# Redesigning a minibinder against a transcriptional regulator protein

Target sequence: MLTKKGKYGLKALVDLARLAPGETAFINDIASRNNIPKKFLDTILLELRNAGVLRSKKGPGGGYSLSRLASEIRIGHVIRTLDGPLAPIRCASRTAYEACDDCADPERCHVRRSMTEVRDAIADILDNMTLEQFVAGGGPGIDTEEREDYRASKIG

Starting binder: GLEEAIAQLTADLEMMDDLTQLAAEAGSPDAAARFFRVFMFPRRVRRAFRRELARLRGEPPDDDQ

The two are predicted to dock like this:
Amino acid sequence: MLTKKGKYGLKALVDLARLAPGETAFINDIASRNNIPKKFLDTILLELRNAGVLRSKKGPGGGYSLSRLASEIRIGHVIRTLDGPLAPIRCASRTAYEACDDCADPERCHVRRSMTEVRDAIADILDNMTLEQFVAGGGPGIDTEEREDYRASKIG
Amino acid sequence: GLEEAIAQLTADLEMMDDLTQLAAEAGSPDAAARFFRVFMFPRRVRRAFRRELARLRGEPPDDDQ
């Protein structure tokens, strides 16, 4: 589950990704448009600025904008910045050597390998999804099968 | 141990569900479908996670999925 910070941060980034070139947005406008508590948004925008995702400008015509193209901003980087890194699936050998009990039990070893595969798939998706893809919907074709699977899950 | 790993992976899958919904709300069903892809893992893997969690919690196994 995303934290509130992660959810609000992505909403703010979607908003900022829709700005015309050279445009900026004030924090109050971002907060109002997205129903984000300003105190959360203050922290979020600062963290994203410090991570090199946003830039800010003070004074007339100031506000926030993306510091890079949306195609250069990875969703995985945003999430790690706001919510922290994905926890690794710890290998038993790393956590004090008695944790290798999982590898000694074939059933637990298979479960651990399956968990590692799922976690690696999650990380791969996050590291290859750009903010541009997240908001545009119009990149090179997504697999039709993937689209149909998603639509089927929405229907039930 | 396995309990902590299963709990973390469960939280990561809930995060992917949140991302699926946020992408759809942003008007990007293609991005939502990409995040949703992680749920195409075999039902056997998901059932194994539920069974292991039930065992660790001292609950009866859930075997009717």

All structures and binding outcomes here are computed predictions, not measurements.

## Round 1: Leu9Arg, Met16Gln, Phe49Tyr

The starting binder is our first template, the best design so far. In its first helix, Leu9 touches the target's Met115, Val118 and Arg119, and Met16 touches Ile122, Ile125 and Leu126. In its second, Phe49 meets the target's Val111 and Met115. Are these mutations enhancing, neutral or detrimental?

Result: Strongly detrimental, the prediction says. No reliable binding arrangement emerges, perhaps because all three bring polar groups to a greasy surface.

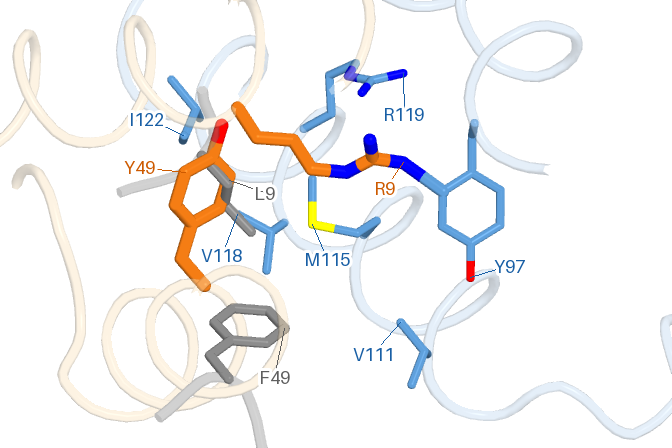
Leu9Arg and Phe49Tyr near the target's Val111, Met115 and Val118, with old side chains gray, new ones orange and target residues blue. In every panel, a dashed line is a polar contact in that particular model; the discussion ignores those that don't recur across predictions.

## Round 2: Leu2Tyr, Ala26Gln, Ala32Ile

In the first helix, Leu2 touches the target's Arg108, while Ala26 touches Val14 and hydrogen-bonds through its backbone to Arg18. Second-helix Ala32 meets the target's Tyr150. Would larger residues hurt binding?

Result: Yes, they are predicted to hurt badly. The binder cannot be placed with confidence; replacing the small alanines may cause crowding.

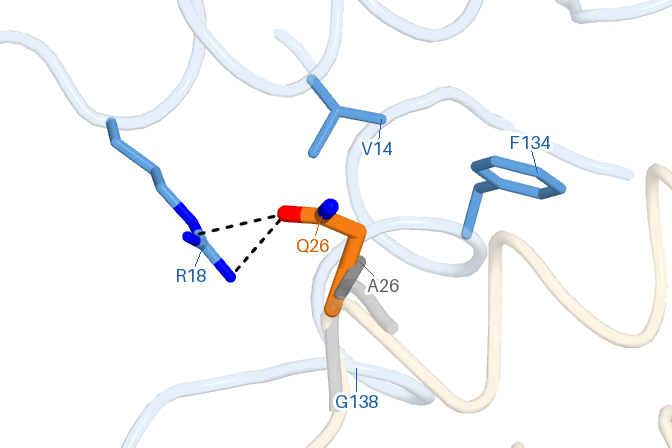
Ala26Gln beside the target's Val14, Arg18 and Phe134.

## Round 3: Leu2Lys, Ala32Met

These again replace the residues touching the target's Arg108 and Tyr150. Does binding improve on the template?

Result: No, predicted binding declines. Lys2 meets the target's Tyr97 instead, Met32 finds no lasting partner, and binder Asp30 loses its salt bridge to the target's Arg147. Those losses may outweigh the gains.

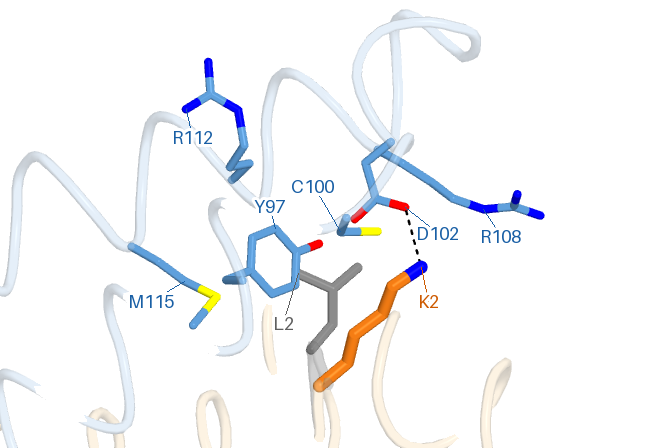
Leu2Lys with the target's Tyr97 and Arg108.

## Round 4: Arg34Tyr, Leu56Gln

In the second helix, Arg34 lies against the target's Met129 and Ile142, while Leu56 has no regular partner. Which binds more tightly, variant or template?

Result: The variant is predicted to, and becomes the template. Tyr34 reaches the target's Ile125, Met129 and Pro140, and Gln56 hydrogen-bonds to Glu107. Either the new bond or removing a charge beside hydrophobic residues could help.

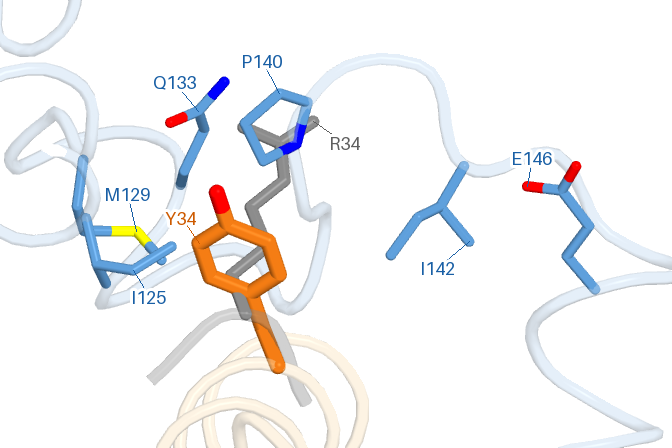
Arg34Tyr among the target's Ile125, Met129 and Pro140.

## Round 5: Asp12Asn, Ala33Glu, Phe35Arg

First-helix Asp12 touches the target's Ile122. In the second helix, Ala33 grazes the target's Tyr150, and Phe35 rests on Met129 and Phe134. Do these mutations make a better or worse binder?

Result: A much worse one in the prediction, with no dependable bound structure. Putting charged Arg35 against a hydrophobic patch is a plausible cause.

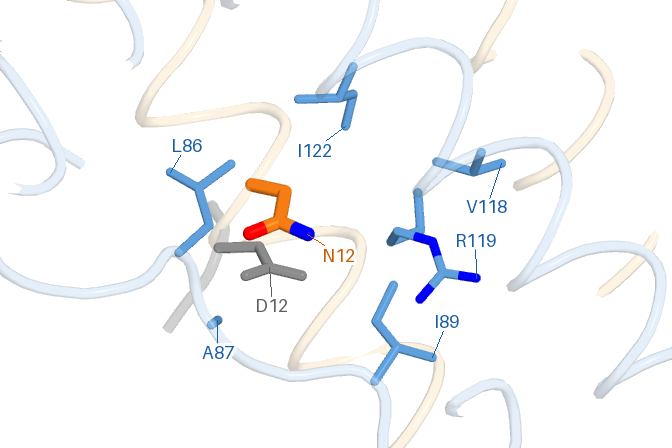
Asp12Asn near the target's Arg119 and Ile122.

## Round 6: Met16Leu, Tyr34Gln

Binder Met16 now only brushes the target's Ile122, while Tyr34 covers Ile125, Met129 and Pro140. How does this pair affect affinity?

Result: It greatly enhances predicted affinity, and both mutations enter the template. Leu16 settles against the target's Ile122, and Gln34 keeps only Met129. Binder Asp17, Ala26 and Ser28 gain contacts with the target's Lys154, Phe134 and Gln133, respectively. The smaller ring-free residue at 34 may let the binder seat better, but neither mutation is tested alone.

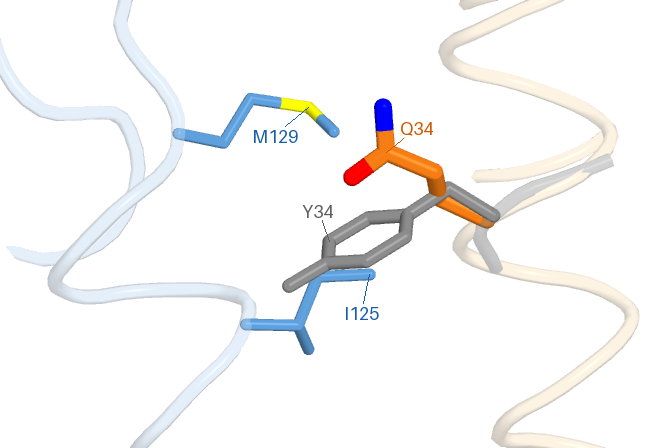
Tyr34Gln by the target's Ile125 and Met129, with the old binder overlaid on the new pose.

## Round 7: Ala33Glu, Glu52Asn

In the second helix, Ala33 touches the target's Ile142, and Glu52 sits near the similarly charged Glu107. Would these mutations hurt?

Result: No, likely no real effect, and the template stays. Neither new residue holds a target contact. Relief of repulsion may offset lost packing, or both positions may matter little.

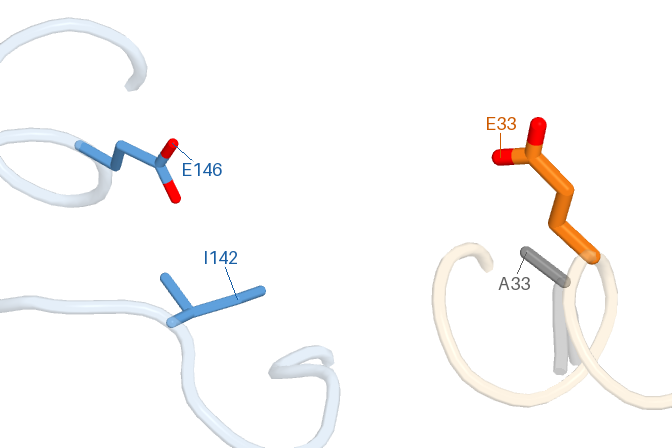
Ala33Glu near the target's Ile142 and Glu146.

## Round 8: Asp64Tyr, Gln65Asp

Both residues lie in the binder's tail and only graze the target's Gly156. Is binding improved?

Result: No, predicted binding is on a par, so the template stands. Neither replacement engages the target, suggesting the tail contributes little.

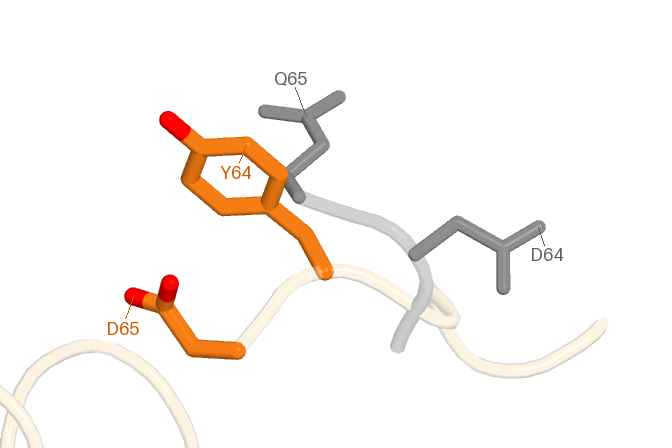
Asp64Tyr and Gln65Asp, with the old binder overlaid on the new pose and no target residue close enough to show.

## Round 9: Leu9Ala, Leu16Met

In the first helix, Leu9 touches the target's Met115 and Val118, and Leu16 touches Ile122. Does the variant or the template hold more tightly?

Result: The template, by a wide predicted margin. Met16 reaches the target's Ile122, Ile125 and Leu126, but Ala9 keeps only Met115, and binder Ala5 and Gln8 lose that residue. Shortening Leu9 may undermine this end of the helix.

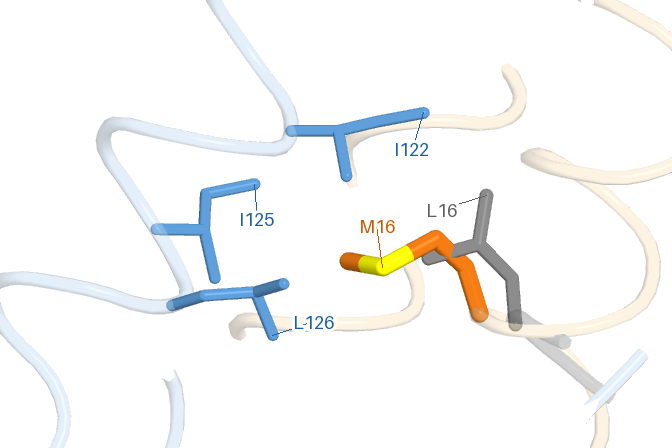
Leu16Met against the target's Ile122, Ile125 and Leu126.

## Round 10: Ser28Pro, Asp64Glu

Ser28, in the loop between the helices, hydrogen-bonds to the backbone of the target's Gln133 and touches Val135. Tail residue Asp64 grazes the target's Gly156. Is the variant better or worse?

Result: Far worse, as modelled, and the binder shifts. Pro28 only skims the target's Arg18 and Val135, while Glu64 makes no lasting contact. Proline cannot donate a hydrogen bond and constrains the loop, making it the likelier cause.

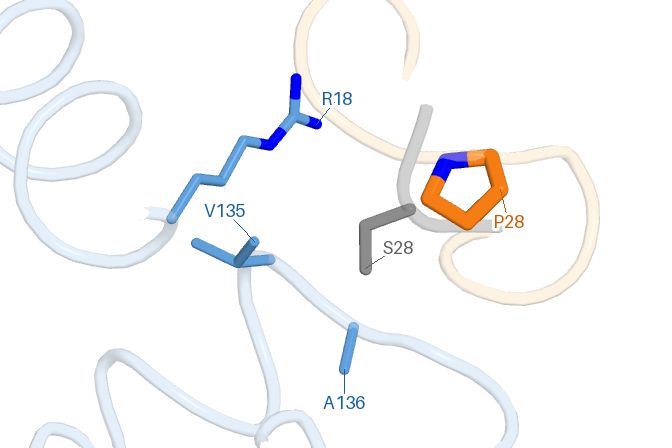
Ser28Pro near the target's Arg18 and Val135, with the old binder overlaid on the new pose.

## Round 11: Met15Lys, Arg37Glu, Phe49Tyr

First-helix Met15 rests on the target's Met1 and Leu2. In the second helix, Arg37 brushes the target's Glu146, and Phe49 covers Val111, Ser114 and Met115. Enhancing, neutral or detrimental?

Result: Highly detrimental to predicted affinity, with the binder displaced. Lys15 keeps the same neighbors, Glu37 disengages, and Tyr49 hydrogen-bonds to the backbone of the target's Val111. That bond may not repay the cost of polar groups at two hydrophobic contacts.

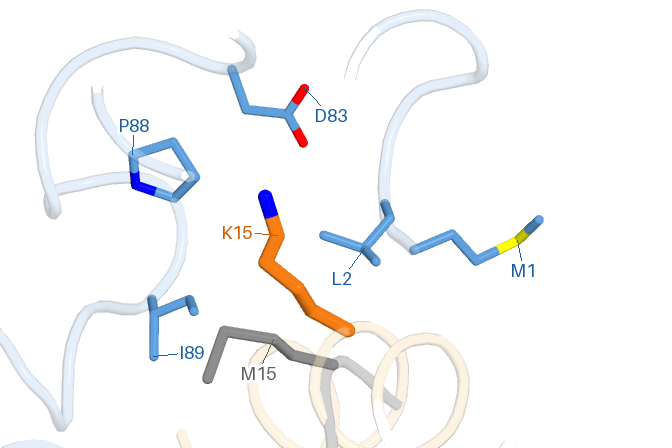
Met15Lys beside the target's Met1 and Leu2, with the old binder overlaid on the new pose.

## Round 12: Asp18Gln, Phe35Tyr

First-helix Asp18 touches the target's Leu2 and forms a salt bridge with Lys7. Second-helix Phe35 sits on the target's Ile125, Met129 and Phe134. Would these mutations weaken the hold?

Result: Yes, they are expected to. Gln18 hydrogen-bonds to the backbone of the target's Leu2 but loses the salt bridge. Tyr35 keeps the same partners, adding a hydroxyl to greasy surroundings. Either could be costly.

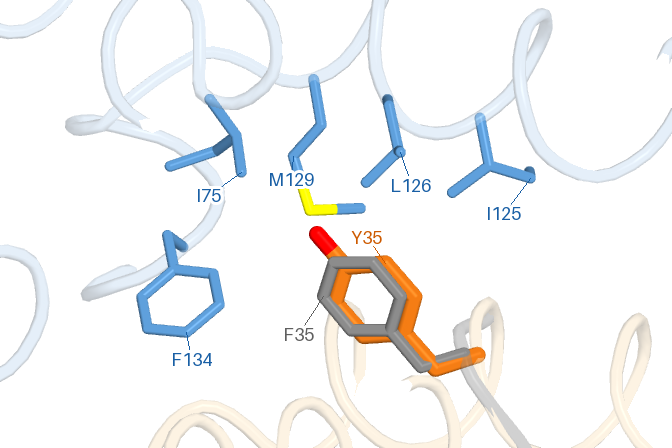
Phe35Tyr among the target's Ile125, Met129 and Phe134.

## Round 13: Glu25Arg, Ala31His

First-helix Glu25 lightly touches the target's Lys11 and Arg18, and second-helix Ala31 meets Met129. Does this version improve binding?

Result: No, predicted binding falls sharply. Arg25 grazes the target's Arg18, while His31 trades Met129 for packing and a hydrogen bond with Gln133. Like charges may repel, and histidine may crowd the nearby loop, where binder Ser28 loses a contact.

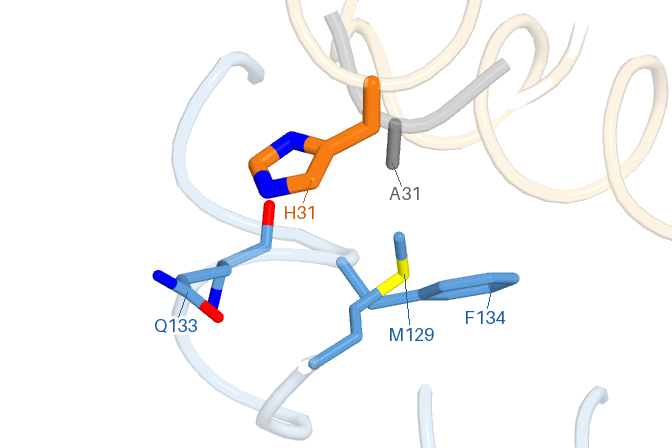
Ala31His by the target's Met129 and Gln133.

## Round 14: Glu14Pro, Leu19Tyr, Phe36Leu

In the first helix, Glu14 touches the target's Met1, and Leu19 touches Leu2 and Ile79. Second-helix Phe36 meets the target's Glu146 and Tyr150. Which design binds more tightly?

Result: The template does, by prediction. Tyr19 adds hydrogen bonds to the backbone of the target's Thr3 and Lys7, and Leu36 adds Ile142. However, Pro14 loses contact, and the binder's first helix releases the target's Val118 and Ile122. Proline or the bulkier tyrosine may disturb that helix.

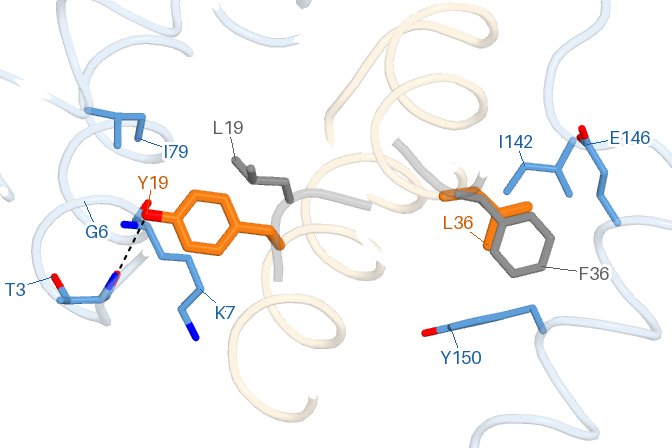
Leu19Tyr and Phe36Leu with the target's Thr3, Lys7, Ile79 and Tyr150.

## Round 15: Leu22Thr, Phe36Leu

First-helix Leu22 spans the target's Lys7, Leu10, Lys11 and Phe134, while binder Phe36 meets the target's Glu146 and Tyr150. Do smaller residues make a better or worse binder?

Result: A worse one, computationally. Thr22 loses both lysines, and this time Leu36 has no stable partner. Reduced packing probably accounts for the decline.

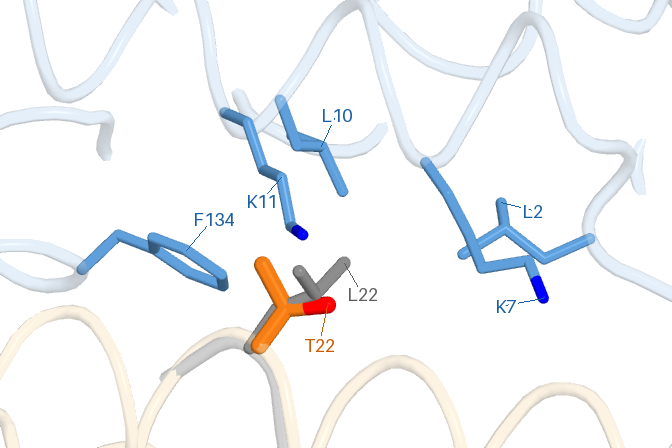
Leu22Thr among the target's Lys7, Leu10, Lys11 and Phe134.

## Round 16: Leu16Met, Pro42Ile, Asp64Asn

First-helix Leu16 touches the target's Ile122, second-helix Pro42 touches Val118, and the tail's Asp64 grazes Gly156. What is the effect on affinity?

Result: Enhancing, as predicted, so all three join the template. Met16 keeps the target's Ile122, Ile42 bridges Val118 and Ile122, and Asn64 is unengaged. Isoleucine may both extend the packing and regularize the helix, though its effect is not isolated. Methionine's return also suggests it was not the main problem in round 9.

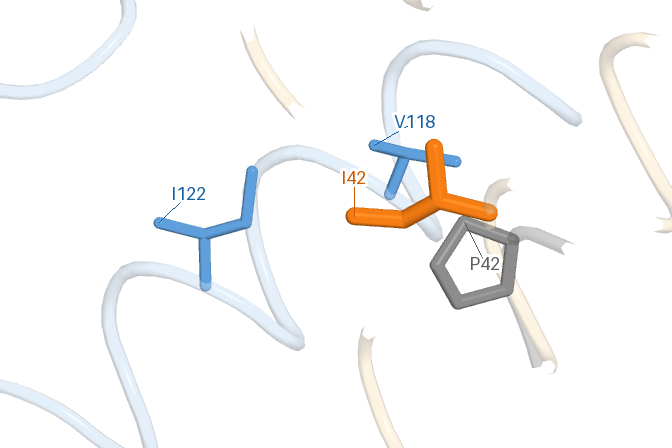
Pro42Ile against the target's Val118 and Ile122.

## Round 17: Ala23Leu, Gln34Met, Glu52Asp

First-helix Ala23 touches the target's Phe134. In the second helix, Gln34 meets the target's Met129, and Glu52 has no consistent partner. Would these mutations hurt?

Result: Yes, the prediction says so. Leu23 and Met34 keep the same partners, while Asp52 sits near the target's negative Glu107. Binder Ala26 loses its Phe134 contact and Ser28 its Gln133 bond, suggesting crowding, possibly compounded by repulsion.

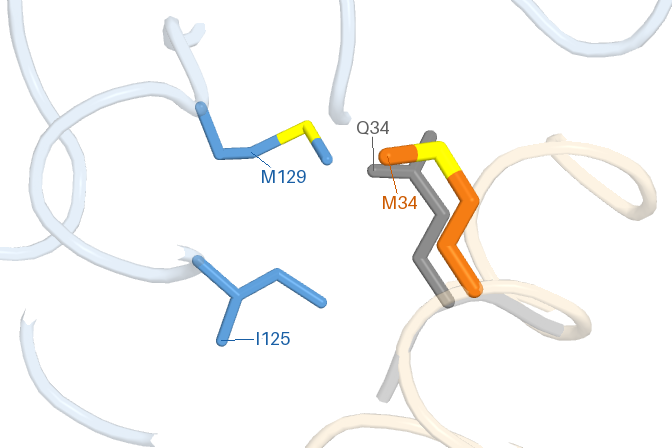
Gln34Met near the target's Ile125 and Met129.

## Round 18: Leu22Phe, Phe49Arg, Glu52Thr

First-helix Leu22 touches the target's Lys7, Lys11 and Phe134. In the second helix, Phe49 covers the target's Val111, Ser114 and Met115, and Glu52 is free. Does binding improve?

Result: No, modelled binding declines. Phe22 retains the same neighbors, and Thr52 stays free. Arg49 hydrogen-bonds to the target's Ser114 but loses Met115, probably a poor trade for aromatic packing.

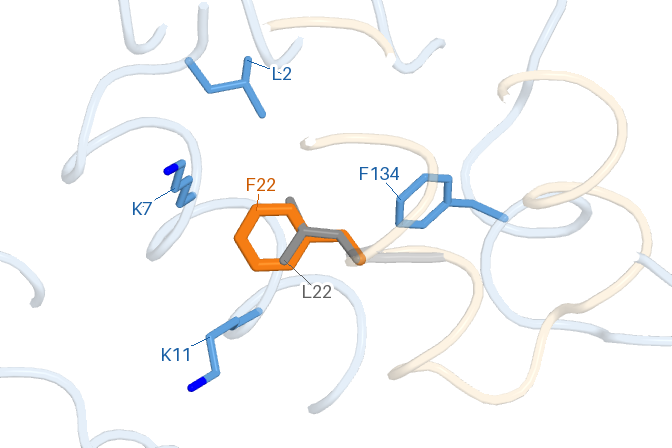
Leu22Phe by the target's Lys7, Lys11 and Phe134, with the old binder overlaid on the new pose.

## The final design

The round 16 variant is the best overall, with a confidently modelled interface and much stronger predicted binding than the start. It carries Arg34Gln, Pro42Ile, Leu56Gln and Asp64Asn.

Final binder: GLEEAIAQLTADLEMMDDLTQLAAEAGSPDAAAQFFRVFMFIRRVRRAFRRELARQRGEPPDDNQ

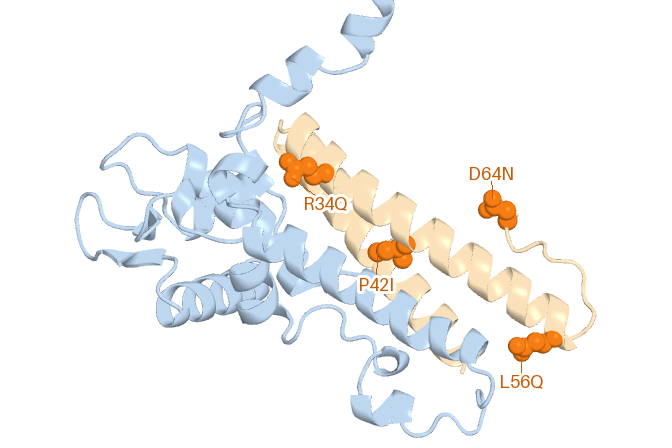
The final complex, target pale blue and binder pale orange, with side chains that differ from the start as orange spheres.

## What this target wants

Mutations always came in groups, so single-position preferences are inferences. The predictions favor hydrophobic coverage of the target helix running through Val111, Met115, Val118, Ile122 and Ile125, supplied by binder Leu9, Met or Leu at 16, Val38, Phe41, Ile42, Val45 and Phe49. Binder Phe35 extends this to the target's Met129 and Phe134, while Met15, Leu19 and Leu22 cover its N-terminal region and nearby surface.

They also favor acidic Asp18 opposite the target's Lys7, Ser28 bonding to the backbone of its Gln133, and small alanines at binder positions 23, 26 and 31. Glutamine at 34 features in the best designs, and the tail appears tolerant.

The predictions argue against charges or hydroxyls at the binder's hydrophobic contacts, shrinking Leu9, resizing Leu22, adding bulk around the loop, and proline at 14 or 28. A new hydrogen bond often accompanies weaker predicted binding here, so preserving the packing looks like the safer priority.